A tyrosine on a helix near the target's C-terminus is the landmark of this site, offering a ring to pack against and a hydroxyl for hydrogen bonding. Around it lie aliphatic side chains, exposed strand backbone and several charged groups. The target is a dinitrogenase iron-molybdenum cofactor biosynthesis domain-containing protein from Eubacteriales.

Target sequence: MLYKIAVASSDGKVINQHFGRTETFYISEVNDNRSYHLLEERRIRAICMGGEHDASALNTIADKLADCKYVLVSQIGPGAEYVLNQKGVTVLVIRDYFDNAIQKLMEYDEKVNFIY

Starting minibinder, 93 residues: QIDLSNLQLKQIANHHFMNADKAKSIDDLGKMLAGIARDQVSDEEVLGMSESSIDNLFDILSKLLPEYSEEKMEKMKEAFKKHLEKVREELRQ

This is the structural model for those sequences.
Amino acid sequence: MLYKIAVASSDGKVINQHFGRTETFYISEVNDNRSYHLLEERRIRAICMGGEHDASALNTIADKLADCKYVLVSQIGPGAEYVLNQKGVTVLVIRDYFDNAIQKLMEYDEKVNFIY
Amino acid sequence: QIDLSNLQLKQIANHHFMNADKAKSIDDLGKMLAGIARDQVSDEEVLGMSESSIDNLFDILSKLLPEYSEEKMEKMKEAFKKHLEKVREELRQ
């Protein structure tokens, strides 16, 4: 099953960015054989969010990520996570190297397809 | 007593799953889970979290972590309740 993931990173190596502060999401596609590949670096203007201050801006950012099944961030506020969830996007909070985190995500995805 | 929503329980369980391998002991797993819960819900929900919600959280966790023995899950649940009570004590001050 193919799906997209968005990863909040400042350096393309480590998931180290708060959802509301990142200017770049690294978009990858996960393939059926437990592999993934980078599709694009998606620039999303950080809208001054130490939290979910502006519902309109948050919805706009969430719409730009709505093609992703998962968003990986080092930090997110409950309001922002709720908005993403309402658009069908699951948030996973982790601070780790891309490969380690995406391997855990693939394990998670396999398990939740069984649970759900 | 306050029942957490299924969404809240899933969010807590998901964040725990992604970070569980960083824990050094069963007690540390319980402490980690209590900290995640504190961050995901309101102070009132922490103070009043129902036993049913705790049971439901651990049902979700048992499905995500089938490799954990029943004994490990029960010890982790006891540790979670212990550390949750410490958080409650802090909030009451």

The binder meets this tyrosine, Tyr108, mainly through its first helix, with support from its fourth. All structures and outcomes described here are computer predictions, and none is a measurement.

## Mutant 1: positions 14 and 21

The binder receives threonine in place of Asn14 and methionine in place of Asp21. Asn14 rests against target Leu92 and hydrogen-bonds to Tyr108, while Asp21 forms a salt bridge with target Lys104.

The mutant ranks worse than the starting design, which is retained. No reliable pose emerges, so the cause is uncertain, though shortening one polar side chain and removing the other's charge could each contribute.

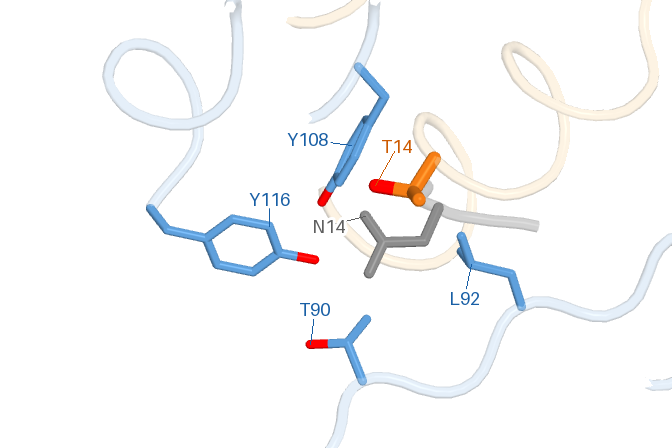
Threonine in place of Asn14, with the old side chain gray, the new one orange, and target residues including Leu92 and Tyr108 blue. In every panel, a dashed line is a polar contact in that particular model; the text counts only contacts that most of the models share.

## Mutant 2: positions 7 and 10

Early in the first helix come lysine in place of Leu7, which touches target Tyr82, and phenylalanine in place of Lys10, which lies against target Tyr116.

This pair ranks far worse than the start and is dropped. The binder cannot be placed with confidence, leaving no contacts to show which change is responsible.

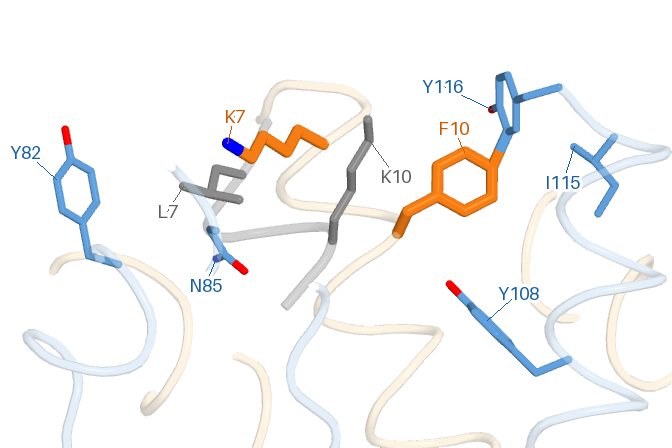
Lysine in place of Leu7 and phenylalanine in place of Lys10, near target Tyr82 and Tyr116.

## Mutant 3: positions 11, 17, 19 and 21

This mutant has glutamate in place of Gln11, isoleucine in place of Phe17, arginine in place of Asn19 and glutamate in place of Asp21. On the target, Gln11 touches Glu81; Phe17 covers Glu107, Tyr108 and Lys111; Asn19 hydrogen-bonds to the Val93 backbone; and Asp21 pairs with Lys104.

It ranks far worse, with no dependable pose, and the starting design stands. Repulsion from target Glu81 and loss of the aromatic ring are both plausible causes.

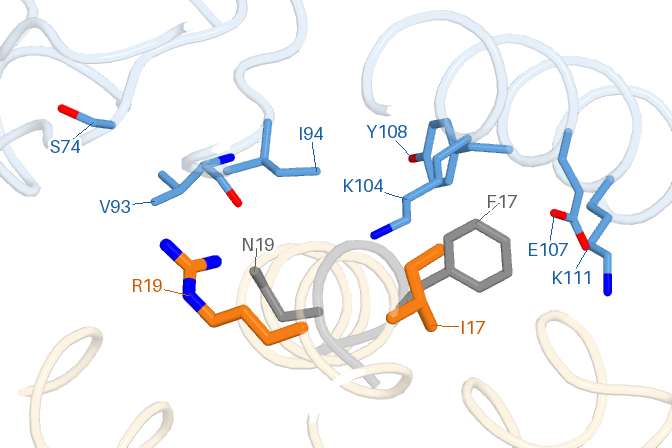
Isoleucine in place of Phe17 and arginine in place of Asn19, overlaid on the earlier pose beside target Val93 and Tyr108.

## Mutant 4: positions 7, 11, 15 and 35

The changes are glutamate in place of Leu7, arginine in place of both Gln11 and His15, and aspartate in place of Gly35. Leu7 touches target Tyr82 and Gln11 target Glu81, while His15 hydrogen-bonds to that glutamate and rests on target Leu92 and Val93. Gly35, in the second helix, makes no lasting target contact.

The combination ranks better and becomes the best design so far. Arg15 forms a salt bridge with Glu81 and still touches Val93, Arg11 lies against Glu81, and Glu7 and Asp35 have no steady partners. Binder Asn14 and Ile60 gain contacts with target Tyr116, while Phe17 leaves target Lys111 and binder Glu67 loses its salt bridge there. Positive charge around Glu81 is a likely benefit, although no change is isolated.

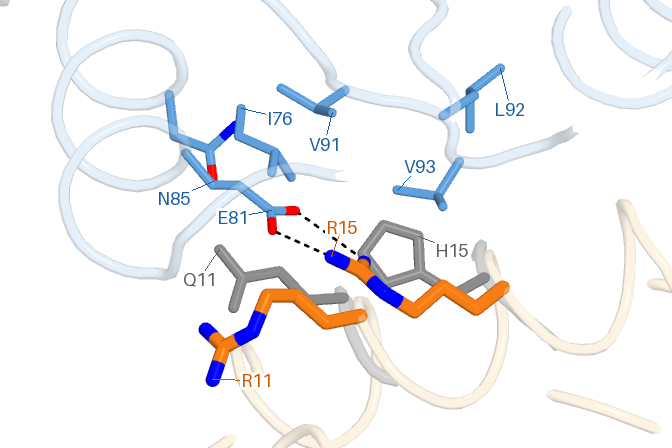
Arginine in place of Gln11 and His15, near target Glu81 and Val93.

## Mutant 5: positions 15 and 19

Next come valine in place of Arg15, the partner of target Glu81, and phenylalanine in place of Asn19, which bonds to the target backbone at Val93.

The result ranks far worse than mutant 4 and is set aside. Its pose is unresolved, but neither new side chain can hydrogen-bond, which probably leaves both polar sites unsatisfied.

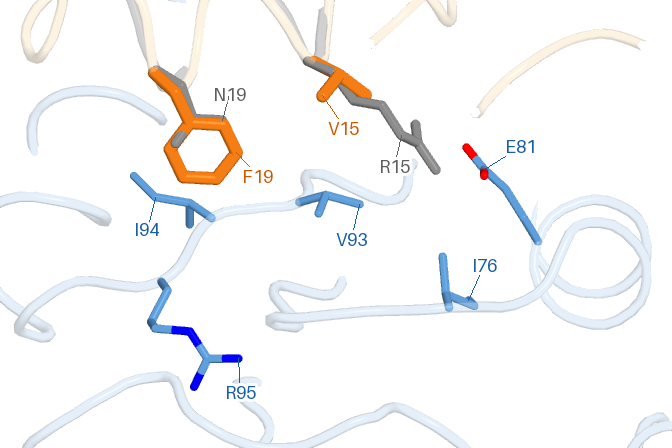
Valine in place of Arg15 and phenylalanine in place of Asn19, overlaid on the earlier pose near target Glu81 and Val93.

## Mutant 6: positions 63 and 67

The fourth helix takes methionine in place of Lys63, which leans on target Ile115. The following loop takes aspartate in place of Glu67, which now only grazes target Lys111.

Against mutant 4 this ranks far worse, and neither change is kept. Met63 still meets Ile115, but Asp67 has no stable target contact. Binder Phe17 regains Lys111, while Asn14 and Ile60 lose their contacts with target Tyr116, suggesting an unfavorable shift of the binder.

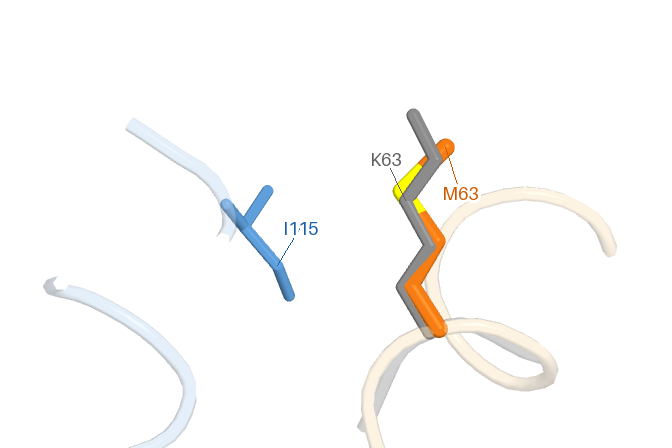
Methionine in place of Lys63, beside target Ile115.

## Mutant 7: position 66

The same loop receives serine in place of Pro66, a residue that just brushes target Lys111.

This single change ranks better and is carried forward. Serine makes equally little contact, but neighboring Glu67 recovers its salt bridge with Lys111, while binder Asn14 loses its hydrogen bond to target Tyr116. Removing proline's backbone constraint may let the loop present its glutamate more favorably.

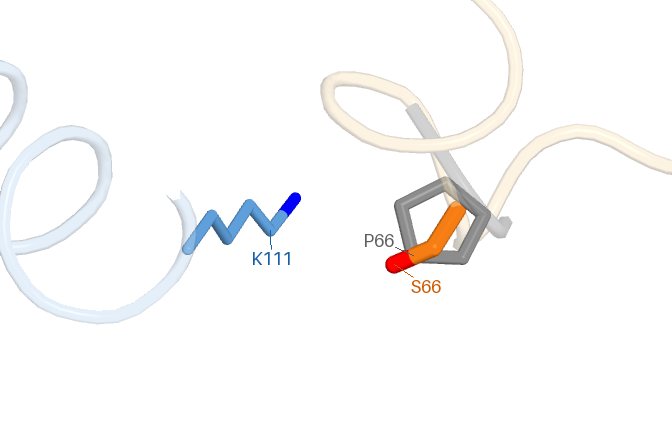
Serine in place of Pro66, beside target Lys111.

## Mutant 8: positions 17 and 18

Here the binder has tyrosine in place of Phe17 and phenylalanine in place of Met18. Phe17 lies across target Lys104, Glu107 and Tyr108, and Met18 nestles among target Leu92, Ile94, Lys104 and Leu105.

The pair ranks worse, so mutant 7 remains the best design so far. Tyr17 hydrogen-bonds to Glu107, and Phe18 keeps methionine's partners while adding Tyr108 and a backbone hydrogen bond to Lys104. However, binder Arg11 loses its packing, Asn19 its hydrogen bond and Glu67 its salt bridge, and Asp21 approaches the like-charged target Asp96. Extra bulk at the center may displace the surrounding contacts.

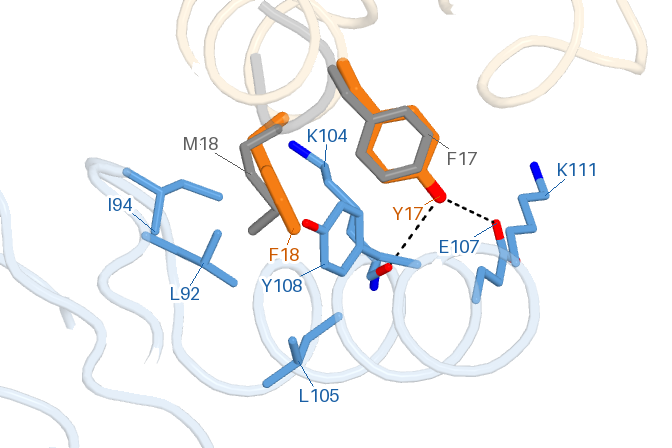
Tyrosine in place of Phe17 and phenylalanine in place of Met18, near target Leu92, Glu107 and Tyr108.

## Mutant 9: glycine at 17

With glycine in place of Phe17, the only change is to the residue covering target Lys104, Glu107 and Tyr108.

The mutant ranks far worse than mutant 7, gives no trustworthy pose and is discarded. Lost packing is the likely reason, and glycine may also loosen the helix.

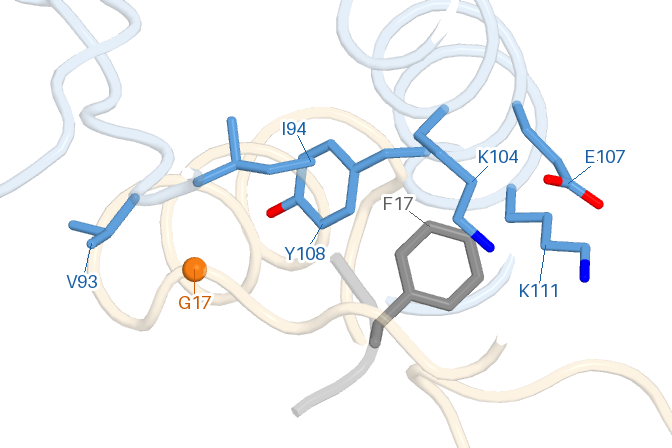
Glycine in place of Phe17, overlaid on the earlier pose near target Lys104, Glu107 and Tyr108.

## Mutant 10: aspartate at 17

Aspartate in place of Phe17 offers a carboxylate to the same target patch of Lys104, Glu107 and Tyr108.

This too ranks far worse and is not kept. The pose is uncertain, but any attraction to nearby lysines apparently fails to replace the ring, and Glu107 may repel the new charge.

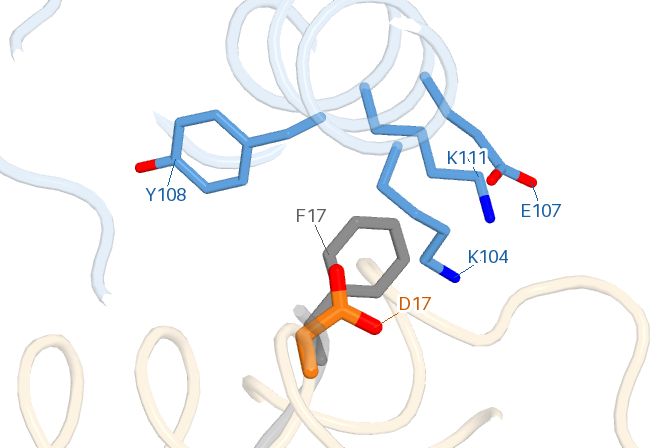
Aspartate in place of Phe17, overlaid on the earlier pose near target Glu107 and Tyr108.

## Mutant 11: positions 10 and 16

The binder takes phenylalanine in place of Lys10, which touches target Tyr116, and valine in place of His16, which has no regular target partner.

Ranking better than mutant 7, this becomes the best design so far. Phe10 contacts target Ile115 and Tyr116. Target Lys104 parts from binder Phe17 but gains a backbone hydrogen bond with Met18 and a salt bridge with Asp21. The benefit could come from nonpolar packing, removal of lysine's charge or an indirect effect of valine. Phe10 also appears in mutant 2, so context evidently matters.

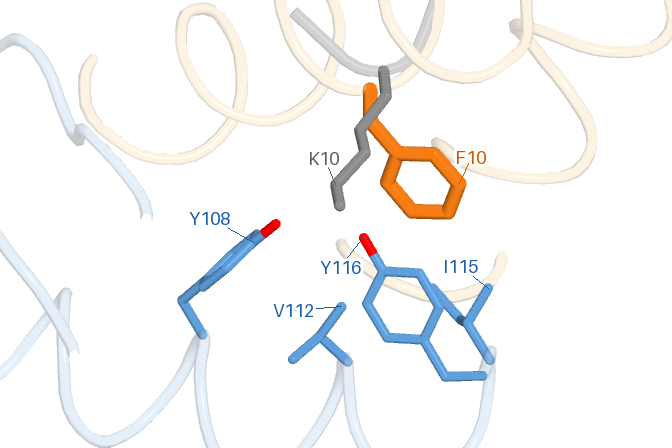
Phenylalanine in place of Lys10, beside target Ile115 and Tyr116.

## Mutant 12: positions 64 and 66

The changes are valine in place of Leu64 and glutamate in place of Ser66. Leu64 sits against target Tyr108 and Ile115 and makes a backbone hydrogen bond to target Lys111, which Ser66 scarcely reaches.

The mutant ranks far worse, and mutant 11 stays. Glu66 now rests on Lys111 and Val64 keeps the backbone bond, but the packing against Tyr108 and Ile115 disappears. Valine is probably too short for this patch, though glutamate may share the blame.

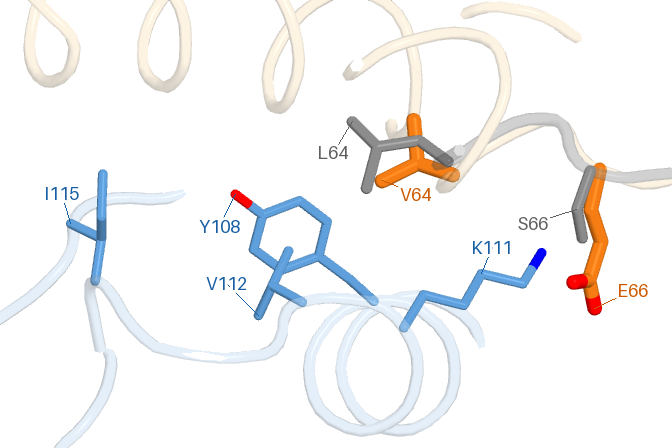
Valine in place of Leu64 and glutamate in place of Ser66, near target Tyr108, Lys111 and Ile115.

## Mutant 13: positions 3 and 15

Glutamate in place of Asp3, which has no steady target contact, accompanies histidine in place of Arg15, which pairs with target Glu81 and touches Val93.

Compared with mutant 11 it ranks far worse and is dropped. His15 keeps Val93 but offers Glu81 only a hydrogen bond, and binder Met18 slips off target Leu105. Since histidine is mostly neutral and the other change is conservative, the lost salt bridge is the likelier cause.

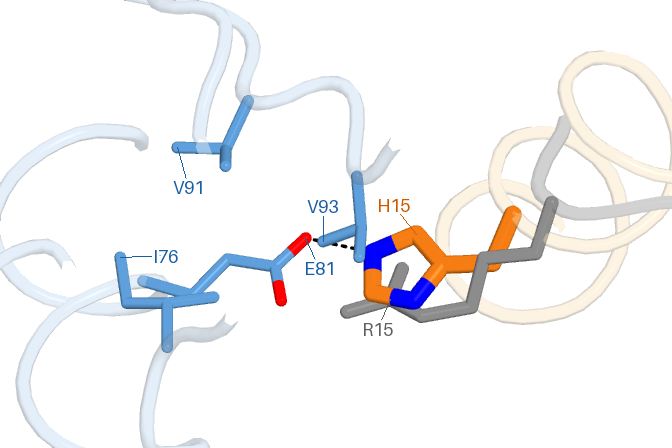
Histidine in place of Arg15, near target Glu81 and Val93.

## Mutant 14: positions 10, 15, 17 and 18

The first helix receives leucine in place of Phe10, lysine in place of Arg15, histidine in place of Phe17 and glutamine in place of Met18. Their respective target partners are Ile115 and Tyr116; Glu81 and Val93; Glu107 and Tyr108; and the patch around Leu92 and Ile94.

The set ranks far worse, without a credible pose, and mutant 11 is retained. Greater polarity at positions 17 and 18 may undermine the central packing, but the effects cannot be separated.

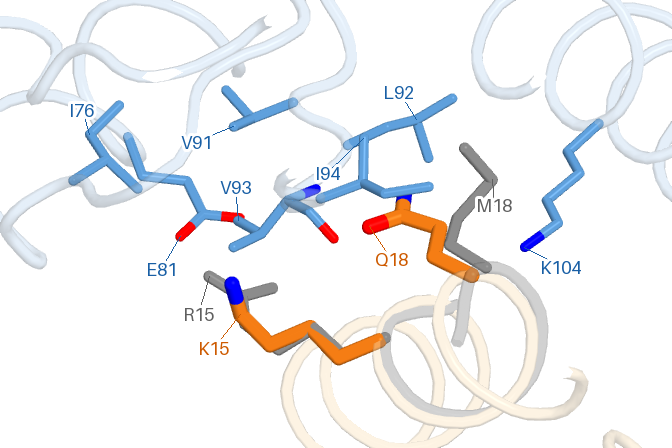
Lysine in place of Arg15 and glutamine in place of Met18, overlaid on the earlier pose near target Glu81, Leu92 and Ile94.

## Mutant 15: positions 15, 21, 63 and 64

This mutant carries threonine in place of Arg15, glutamine in place of Asp21, methionine in place of Lys63 and glutamate in place of Leu64. Arg15 and Asp21 pair with target Glu81 and Lys104, respectively. Lys63 and Leu64 touch target Ile115, with Leu64 also reaching Tyr108 and Lys111.

It ranks far worse than mutant 11 and is rejected. No firm pose is predicted, but lost salt bridges and a charge facing nonpolar surface could both contribute.

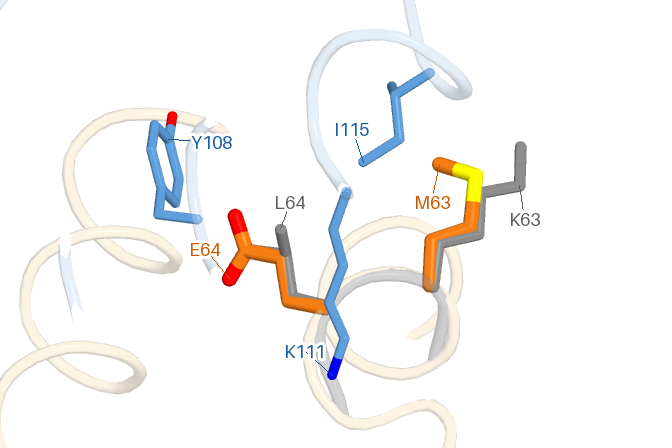
Methionine in place of Lys63 and glutamate in place of Leu64, overlaid on the earlier pose near target Tyr108 and Ile115.

## Mutant 16: position 75

Glutamate in place of Lys75 reverses a charge in the binder's fifth helix, at a position with no persistent target contact.

The mutant ranks about the same, and mutant 11 is kept. Glu75 finds no target partner either, which probably explains the indifference.

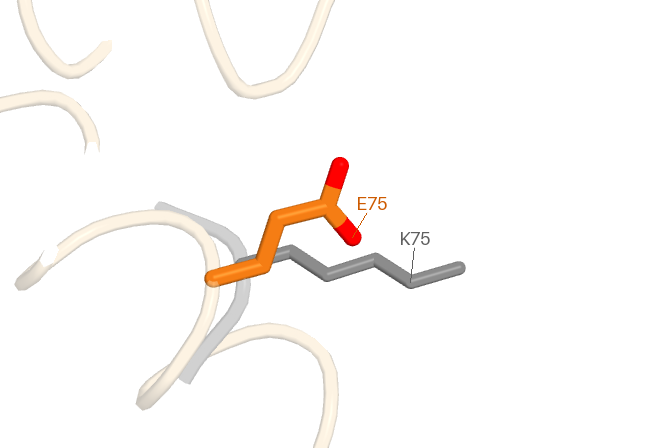
Glutamate in place of Lys75, with no target residue near enough to draw.

## Mutant 17: position 10

The change is glutamine in place of Phe10, whose ring rests on target Ile115 and Tyr116.

It ranks about level with mutant 11 and is not adopted. Gln10 only skims target Tyr108. Binder Asn14 gains a hydrogen bond to that tyrosine and Phe17 reaches target Lys111, while Met18 and Leu64 lose some packing. These shifts may cancel, and they suggest that the advantage of mutant 11 does not require a ring at position 10.

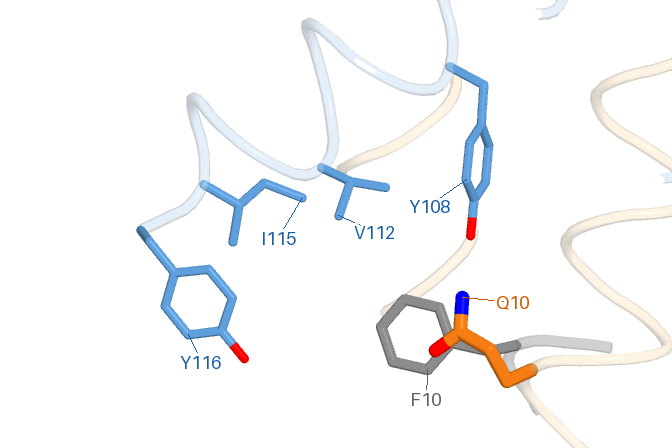
Glutamine in place of Phe10, near target Tyr108, Ile115 and Tyr116.

## The resulting design

Mutant 11 is the best overall and ranks far better than the start. It carries Glu7, Arg11, Arg15 and Asp35 from mutant 4, Ser66 from mutant 7, and its own Phe10 and Val16.

Final sequence: QIDLSNEQLFRIANRVFMNADKAKSIDDLGKMLADIARDQVSDEEVLGMSESSIDNLFDILSKLLSEYSEEKMEKMKEAFKKHLEKVREELRQ

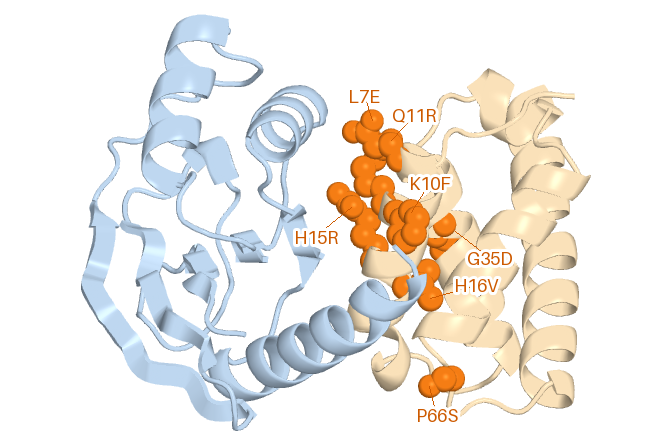
The final complex, with the target pale blue, the binder pale orange and side chains that differ from the start as orange spheres.

## What the target wants

The predictions favor a nonpolar center on the binder: Phe17 against target Tyr108, flexible Met18 among target Leu92, Ile94 and Leu105, and Leu64 spanning target Tyr108 and Ile115. The evidence is most direct for Phe17, the only one of these changed alone.

Around that center they favor complementary charges, with binder Arg15 facing target Glu81, Asp21 facing target Lys104, and Glu67 facing target Lys111 from a loop with serine at 66. Binder Asn19 and Lys22 supply hydrogen bonds to the target backbone. Position 10 accepts phenylalanine or glutamine, and position 75 either charge.

For predicted binding, the changes to avoid are glycine or aspartate at 17 and, judging from combined changes, an uncharged residue at 15, added bulk at 17 and 18 together, and a shorter or charged side chain at 64.